Engineer: The target is a bacterial Replication initiator A N-terminal domain-containing protein: MTNTIYIHQPEKIISFTRLPNFLFEAPSFKPLSNEAKVLYAFILRRAELSRKNGWEDEYGRIYLYYPICEVVALLHCGRQKAVNTLRELQYAGLVEIQKQGCGKPNRIYPKSYEAVPNTDFKKSGCGTPEG

The starting minibinder is: EEERERRIYLVPIRLDDDEVIRVAIIIYEEDGFYHARPYELDDDGRPRPLDGEALVIVFYLAIEIFEELRQ

A model of the two together, with the target as the first chain:
Amino acid sequence: MTNTIYIHQPEKIISFTRLPNFLFEAPSFKPLSNEAKVLYAFILRRAELSRKNGWEDEYGRIYLYYPICEVVALLHCGRQKAVNTLRELQYAGLVEIQKQGCGKPNRIYPKSYEAVPNTDFKKSGCGTPEG
Amino acid sequence: EEERERRIYLVPIRLDDDEVIRVAIIIYEEDGFYHARPYELDDDGRPRPLDGEALVIVFYLAIEIFEELRQ
């Protein structure tokens, strides 16, 4: 016979991930490696904690810290792979990395995809009729 | 959209060369996100939280499942 208990700290008991649909639906993100998608999911989780801690720049943009050694540990990969995976996200526009100068860790600004109406960049120029 | 159904995947996951564990993954889509809630199952089938290396492996499996679901 198993009794249930009240959940006081759900993050300690319920492990889950979520990934935005756009990573799978928008064509520009389909080339992202699975490692990059995993890293982005964990960056988003950490960003939720950063909001609770009040880590915002002067424009209200949420940032976080994610040292390469933690990416290595997360992905169980070599350092070069970890750097390249973070770079994938940077090139895809899903993170912006801001260097803070000597001795300070880089800030990582997570970014999301926003569909821009009628600005589809599929090489069809302006005025392309919709179906 | 009719993606409110929840699916449960029972999968074995091989950790480093350590052992194979049994994991239940609850998959659903909600509010523009694909969700995966994993639980490690003990020998009696009781769920417990999953963490560490196994959690990352589940993320990789979840990505493959999400790719399949959007087809």

Analyst: All structures and binding changes here are computed predictions, and none is confirmed by measurement.

Engineer: In the first round, is the binder with Y39->Q/Y60->E stronger or weaker than the starting design?

Analyst: Weaker, by prediction. Y39, on the binder's third strand, has no steady contact, while Y60, on its helix, rests against the target's E35 and V38. The variant has no reliable placement, so its contacts are unknown. A glutamate near the target's E35 could be repelled, though either mutation may be responsible. The start remains the working design.

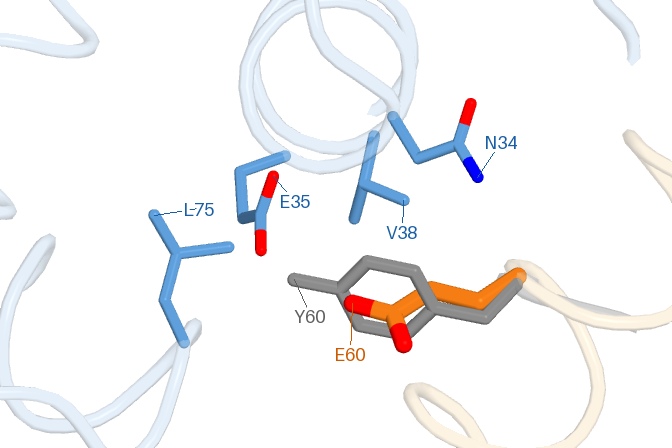
Y60->E, overlaid on the earlier pose near the target's N34, E35, V38 and L75, with the old side chain gray, the new one orange and target residues blue. The close-ups each come from a single predicted structure, whose polar contacts are dashed; the text follows the consensus of the predictions, so the two can differ.

Engineer: I'm worried R37->E/L55->E might wreck binding. Should I be?

Analyst: No, they should enhance it, according to the prediction. On the binder's helix, L55 only grazes the target's S15 and F42. E55 lies against both, hydrogen-bonds to S15 and forms a salt bridge with the target's R45. Position 37, on the third strand, leans on the target's F16 before and after. The new polar contacts plausibly help, but the credit belongs to the pair, and both enter the working design.

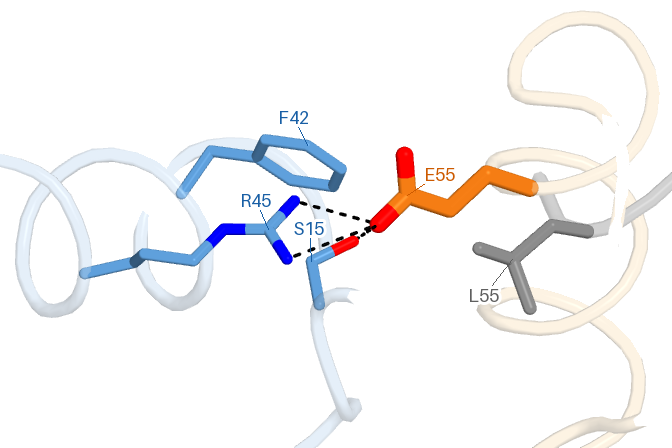
L55->E with the target's S15, F42 and R45.

Engineer: P49->S/V56->M: good idea or bad idea for binding?

Analyst: Neither, really. Predicted binding holds steady. The binder's loop residue 49 still touches the target's K12 and, as serine, hydrogen-bonds to its backbone. On the helix, V56 contacts the target's L74, and the longer methionine also reaches F42. However, the binder's E55 loses its salt bridge, so gains and losses may cancel. Neither mutation is kept.

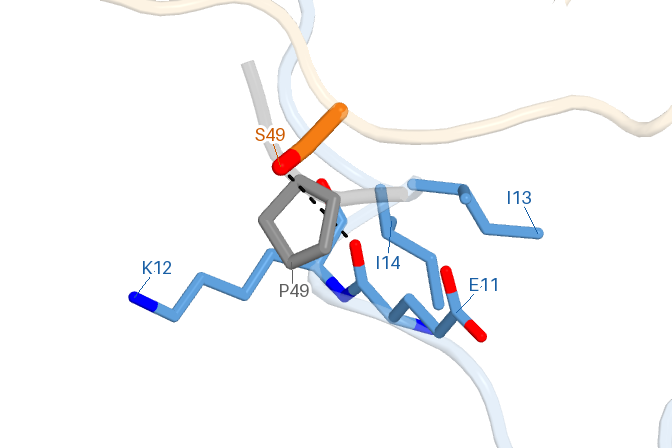
P49->S beside the target's E11, K12, I13 and I14.

Engineer: Does I26->V/E29->P give a stronger or weaker binder than the working design?

Analyst: Weaker, the prediction says. Both sit on the binder's second strand, where I26 has no lasting target contact and E29 hydrogen-bonds to the target's N21. The variant's position on the target is uncertain. Proline lacks glutamate's polar group and can distort a strand, while valine might loosen the fold. Both are dropped.

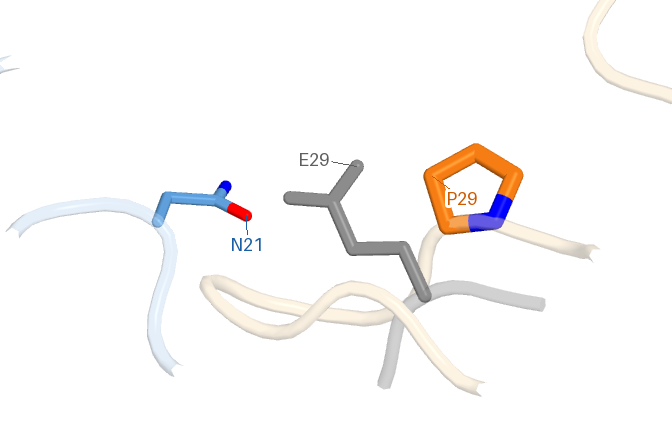
E29->P near the target's N21.

Engineer: Should I worry that P38->S/I63->V will damage binding?

Analyst: No, they are predicted to improve it. P38, on the binder's third strand, just brushes the target's I14, S15 and F16. Serine has the backbone NH that proline lacks, and it pairs backbone to backbone with S15, extending the pairing between the two proteins' strands. On the helix, V63 keeps isoleucine's contacts with the target's N34 and K37 but leaves L19 and F24. The binder's E37 and P49 also gain the target's I14 and I13, respectively. The longer pairing is a likely explanation, though it isn't isolated. Both carry forward.

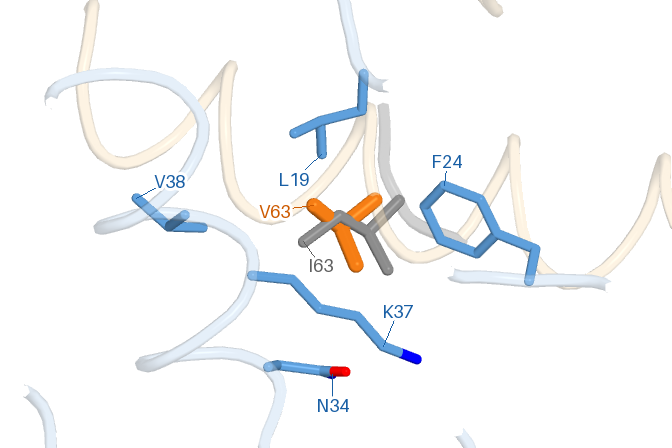
I63->V among the target's L19, F24, N34, K37 and V38.

Engineer: Is D51->S/F59->A a good or bad idea?

Analyst: Good idea: predicted affinity rises. The binder's loop position 51 makes no steady contact either way. On the helix, F59 presses against the target's T17, V38, A41 and F42, while alanine retains only V38 and F42. Lost contacts don't explain a gain. Perhaps the ring crowds the interface, or the serine helps indirectly. The working design takes both.

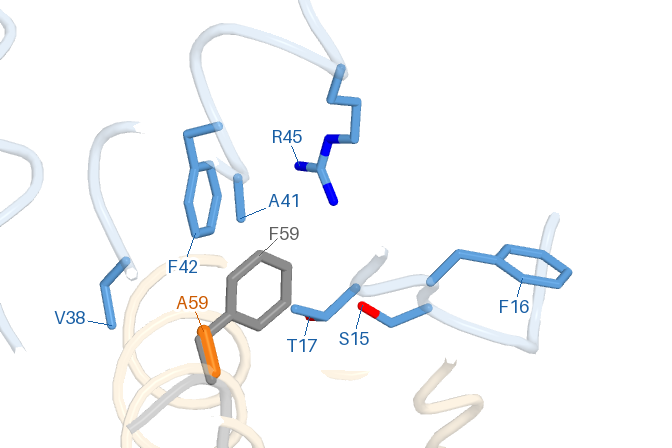
F59->A facing the target's T17, V38, A41 and F42.

Engineer: Is the D16->S variant stronger or weaker?

Analyst: Neither, it is predicted to be about on par with the working design. This binder loop position has no steady hold on the target as aspartate or serine, so removing the charge seems to matter little. D16 stays.

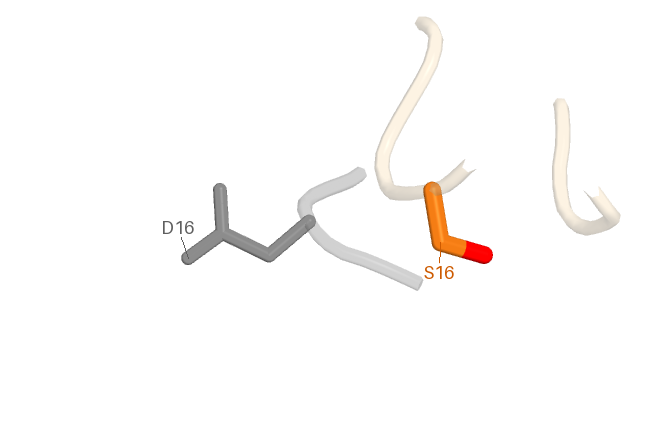
D16->S, with the old binder overlaid on the new pose and no target residue close enough to draw.

Engineer: I'm worried about E37->V/Y60->R. Should I be?

Analyst: No, they seem to leave predicted binding alone. The binder's V37 touches the target's I14 and F16, as glutamate does. Y60 lies across the target's N34, E35, V38 and L75; arginine trades that packing for a salt bridge with E35 and a hydrogen bond to the L75 backbone. Smaller shifts elsewhere go both ways. Charge pairing may roughly repay the lost ring. Neither is adopted.

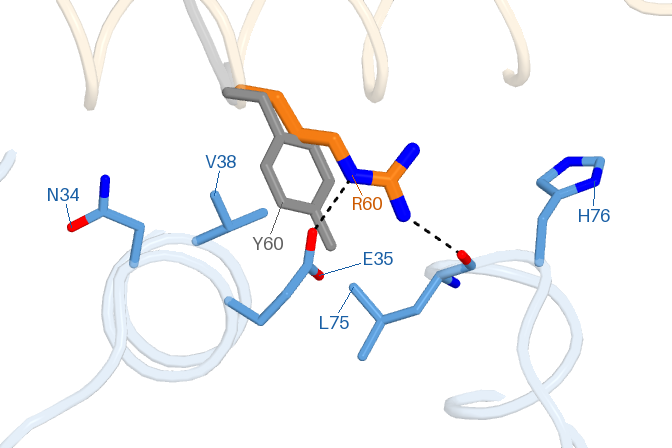
Y60->R with the target's N34, E35, V38 and L75.

Engineer: F33->Y/R48->H: good idea or bad?

Analyst: Neither. Computed binding stays level. At position 33, on the binder's third strand, either ring covers the target's R18, L19 and P20, and the added hydroxyl shows no new bond. Position 48, on the fourth strand, only skims the target's I13 in both forms. The working design is unchanged.

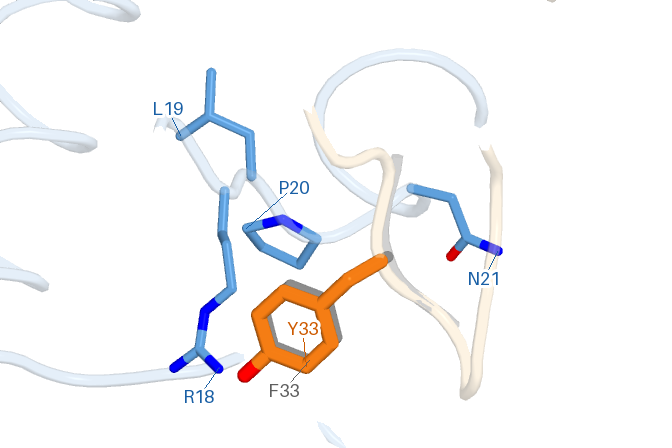
F33->Y against the target's R18, L19, P20 and N21.

Engineer: Does G32->T make the binder stronger or weaker?

Analyst: Neither, the two are about even in the prediction. This binder loop residue bonds backbone to backbone with the target's N21, which threonine can also do. The binder's Y34 loses a hydrogen bond to the target's E25, while its R70 moves away from the like-charged target K30. Glycine stays.

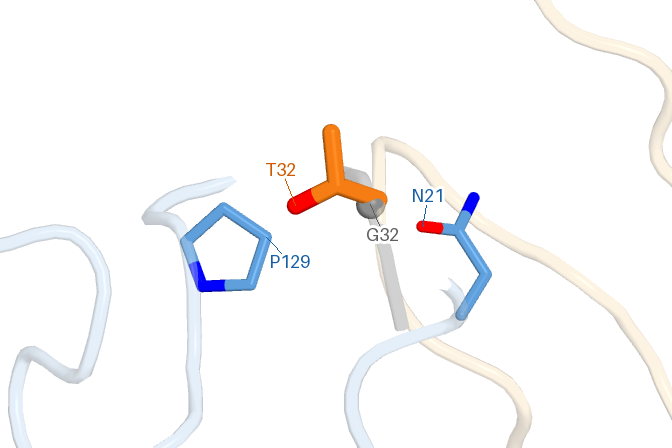
G32->T near the target's N21 and P129.

Engineer: Should I fear for binding with E37->M/Y60->D?

Analyst: Yes, binding is predicted to worsen. The binder's M37 preserves the contacts with the target's I14 and F16. But where Y60 spreads over the target's helical surface, the short aspartate hardly reaches N34 and V38. The binder's Y34 also loses its bond to the target's E25. Both acids tried at 60 appear in weaker variants, suggesting that losing the ring and adding negative charge near the target's E35 is costly, though neither comes alone. Both mutations are discarded.

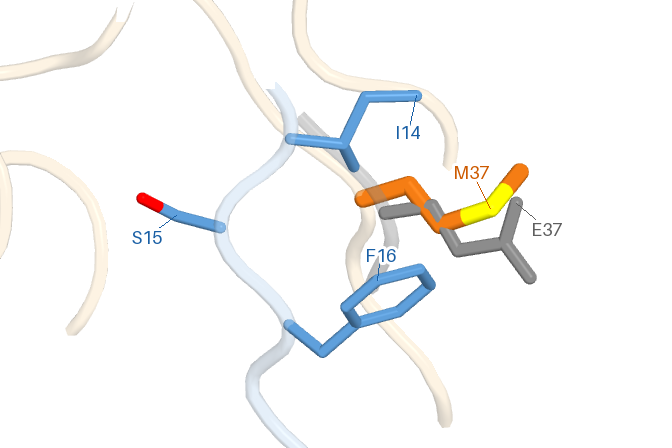
E37->M beside the target's I14, S15 and F16.

Engineer: Would G32->S/E37->D be a good or bad idea?

Analyst: Neither, really; modelled binding barely moves. The binder's S32 maintains the backbone bond to the target's N21. D37 keeps the target's I14 but exchanges F16 for a salt bridge with R18. The binder's S38 adds a hydrogen bond to the target's S15 backbone, and its A62 meets the target's T17. The contacts don't show why these additions bring no gain. Neither mutation is retained.

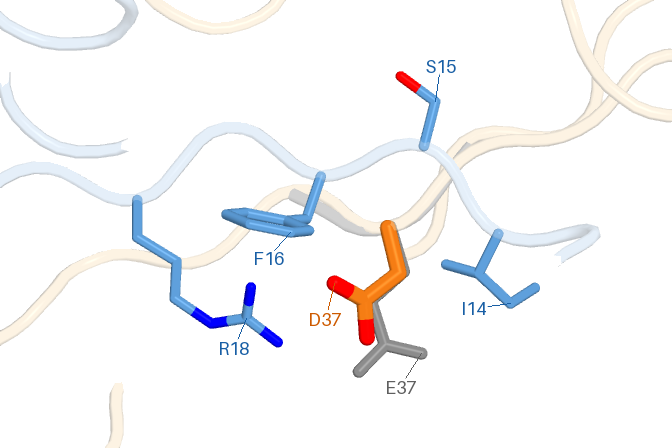
E37->D with the target's I14, S15, F16 and R18.

Engineer: Is the A59->Y variant stronger or weaker than the working design?

Analyst: Weaker, as modelled. The binder's A59 touches the target's V38 and F42. Tyrosine adds T17 and A41, and hydrogen-bonds to the target's R45 and F16 backbone, while the binder's Y34 lets go of the target's E25. This mutation comes alone, so the predicted loss is its own, despite the added contacts. I infer that there is little room where the binder's helix meets the target's strand and helix. Alanine stays.

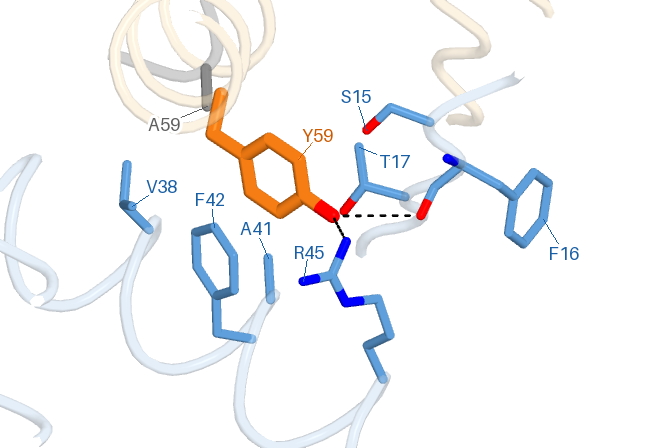
A59->Y among the target's F16, T17, V38, A41, F42 and R45.

Engineer: I'm worried F66->I might hurt binding. Should I be?

Analyst: No, it is expected to strengthen it. On the binder's helix, F66 contacts the target's L19 and F24, and isoleucine keeps only F24. The binder's V63 takes over L19, and its R70 gains a salt bridge with the target's E25, although the binder's Y34 and E55 lose hydrogen bonds to the target's E25 and S15. A smaller hydrophobic side chain may let the helix settle better. I66 joins the working design.

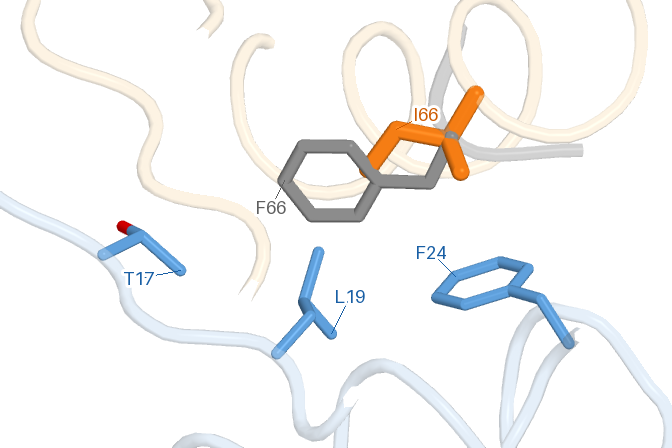
F66->I near the target's T17, L19 and F24.

Engineer: F33->M/A59->L: good or bad for binding?

Analyst: Bad idea; predicted binding drops. The binder's M33 matches phenylalanine's contacts with the target's R18 through N21. L59 adds the target's T17 to V38 and F42, and the binder's E55 regains its bond to the target's S15. Crowding at 59 would fit the phenylalanine and tyrosine results, but losing the ring at 33 could also contribute. Neither is kept.

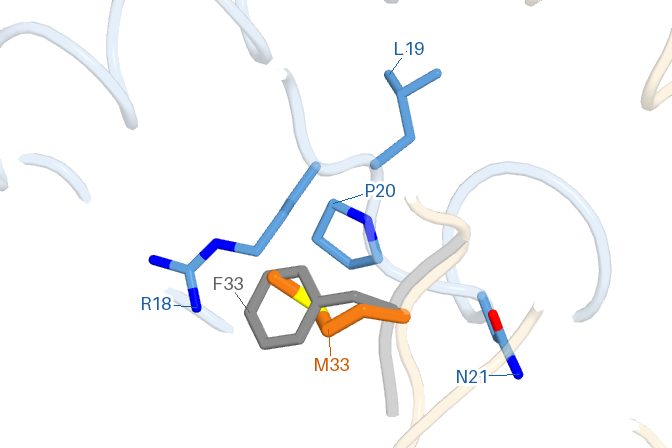
F33->M against the target's R18, L19, P20 and N21.

Engineer: Is the binder stronger or weaker with R4->P/D16->S?

Analyst: Neither, it is computed to be much the same. Both are binder loop positions. Residue 4 has no stable target contact before or after, and serine at 16 gives up only a glancing touch on the target's H76. The working design stays as it is.

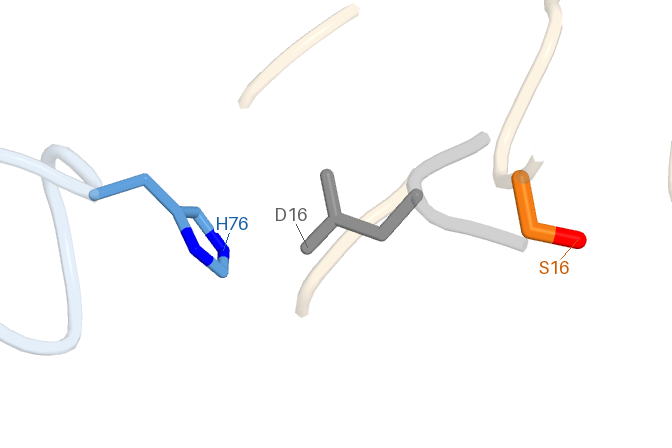
D16->S near the target's H76.

Engineer: Should I be worried about R4->P/A36->V?

Analyst: No, predicted binding seems unaffected. The binder's position 4 again makes no steady contact. On its third strand, V36 keeps alanine's backbone pairing with the target's T17 and adds side-chain contact there, while the binder's E55 recovers its bond to the target's S15. The shared backbone pairing may be what matters. Neither mutation carries forward.

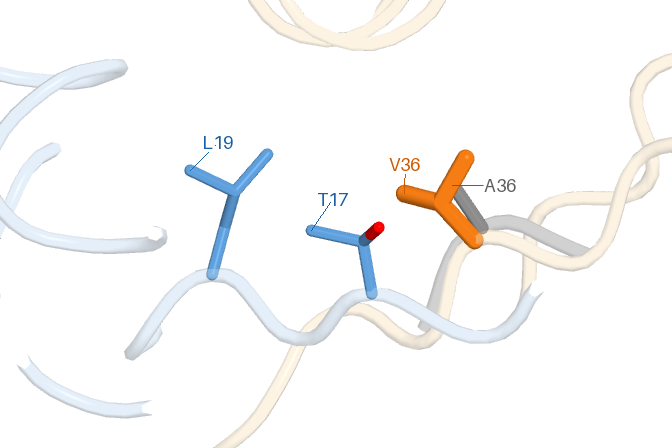
A36->V with the target's T17 and L19.

Engineer: Which design is best overall?

Analyst: The one carrying R37->E/P38->S/D51->S/L55->E/F59->A/I63->V/F66->I. It is predicted to bind far better than the start, with a confidently modelled interface.

Its sequence is: EEERERRIYLVPIRLDDDEVIRVAIIIYEEDGFYHAESYELDDDGRPRPLSGEAEVIVAYLAVEIIEELRQ

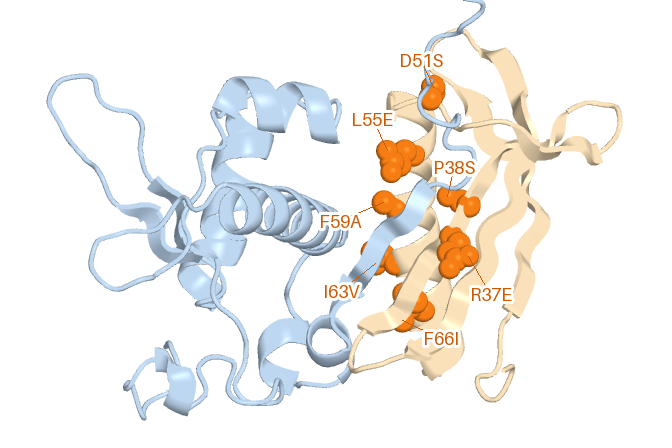
The whole final complex, with the target pale blue, the binder pale orange and side chains that differ from the start as orange spheres.

Engineer: So what does this target want from a binder?

Analyst: The predictions favor a strand and a helix working together. Binder residues 32, 34, 36 and 38 pair through their backbones with the target's N21, L19, T17 and S15, so position 38 appears to need a free NH. Aromatic side chains at binder positions 33 and 34 cover the target's R18 to P20 and its F24, respectively, and the binder's E29 bonds to the target's N21. Binder positions 32 and 37 tolerate several side chains.

On the binder's helix, the predictions favor alanine at 59 against the target's V38 and F42, valine at 56 against its L74, and modest hydrophobic residues at 63 and 66 around its L19 and F24. Position 60 suits tyrosine, or possibly arginine, beside the target's E35. The binder's E55, E67 and R70 complement the target's R45, K37 and E25, respectively.

They disfavor bulk at binder position 59 and, on evidence from paired mutations only, acids at 60 and proline at 29 or 38. Extra contacts alone are a poor guide to predicted binding.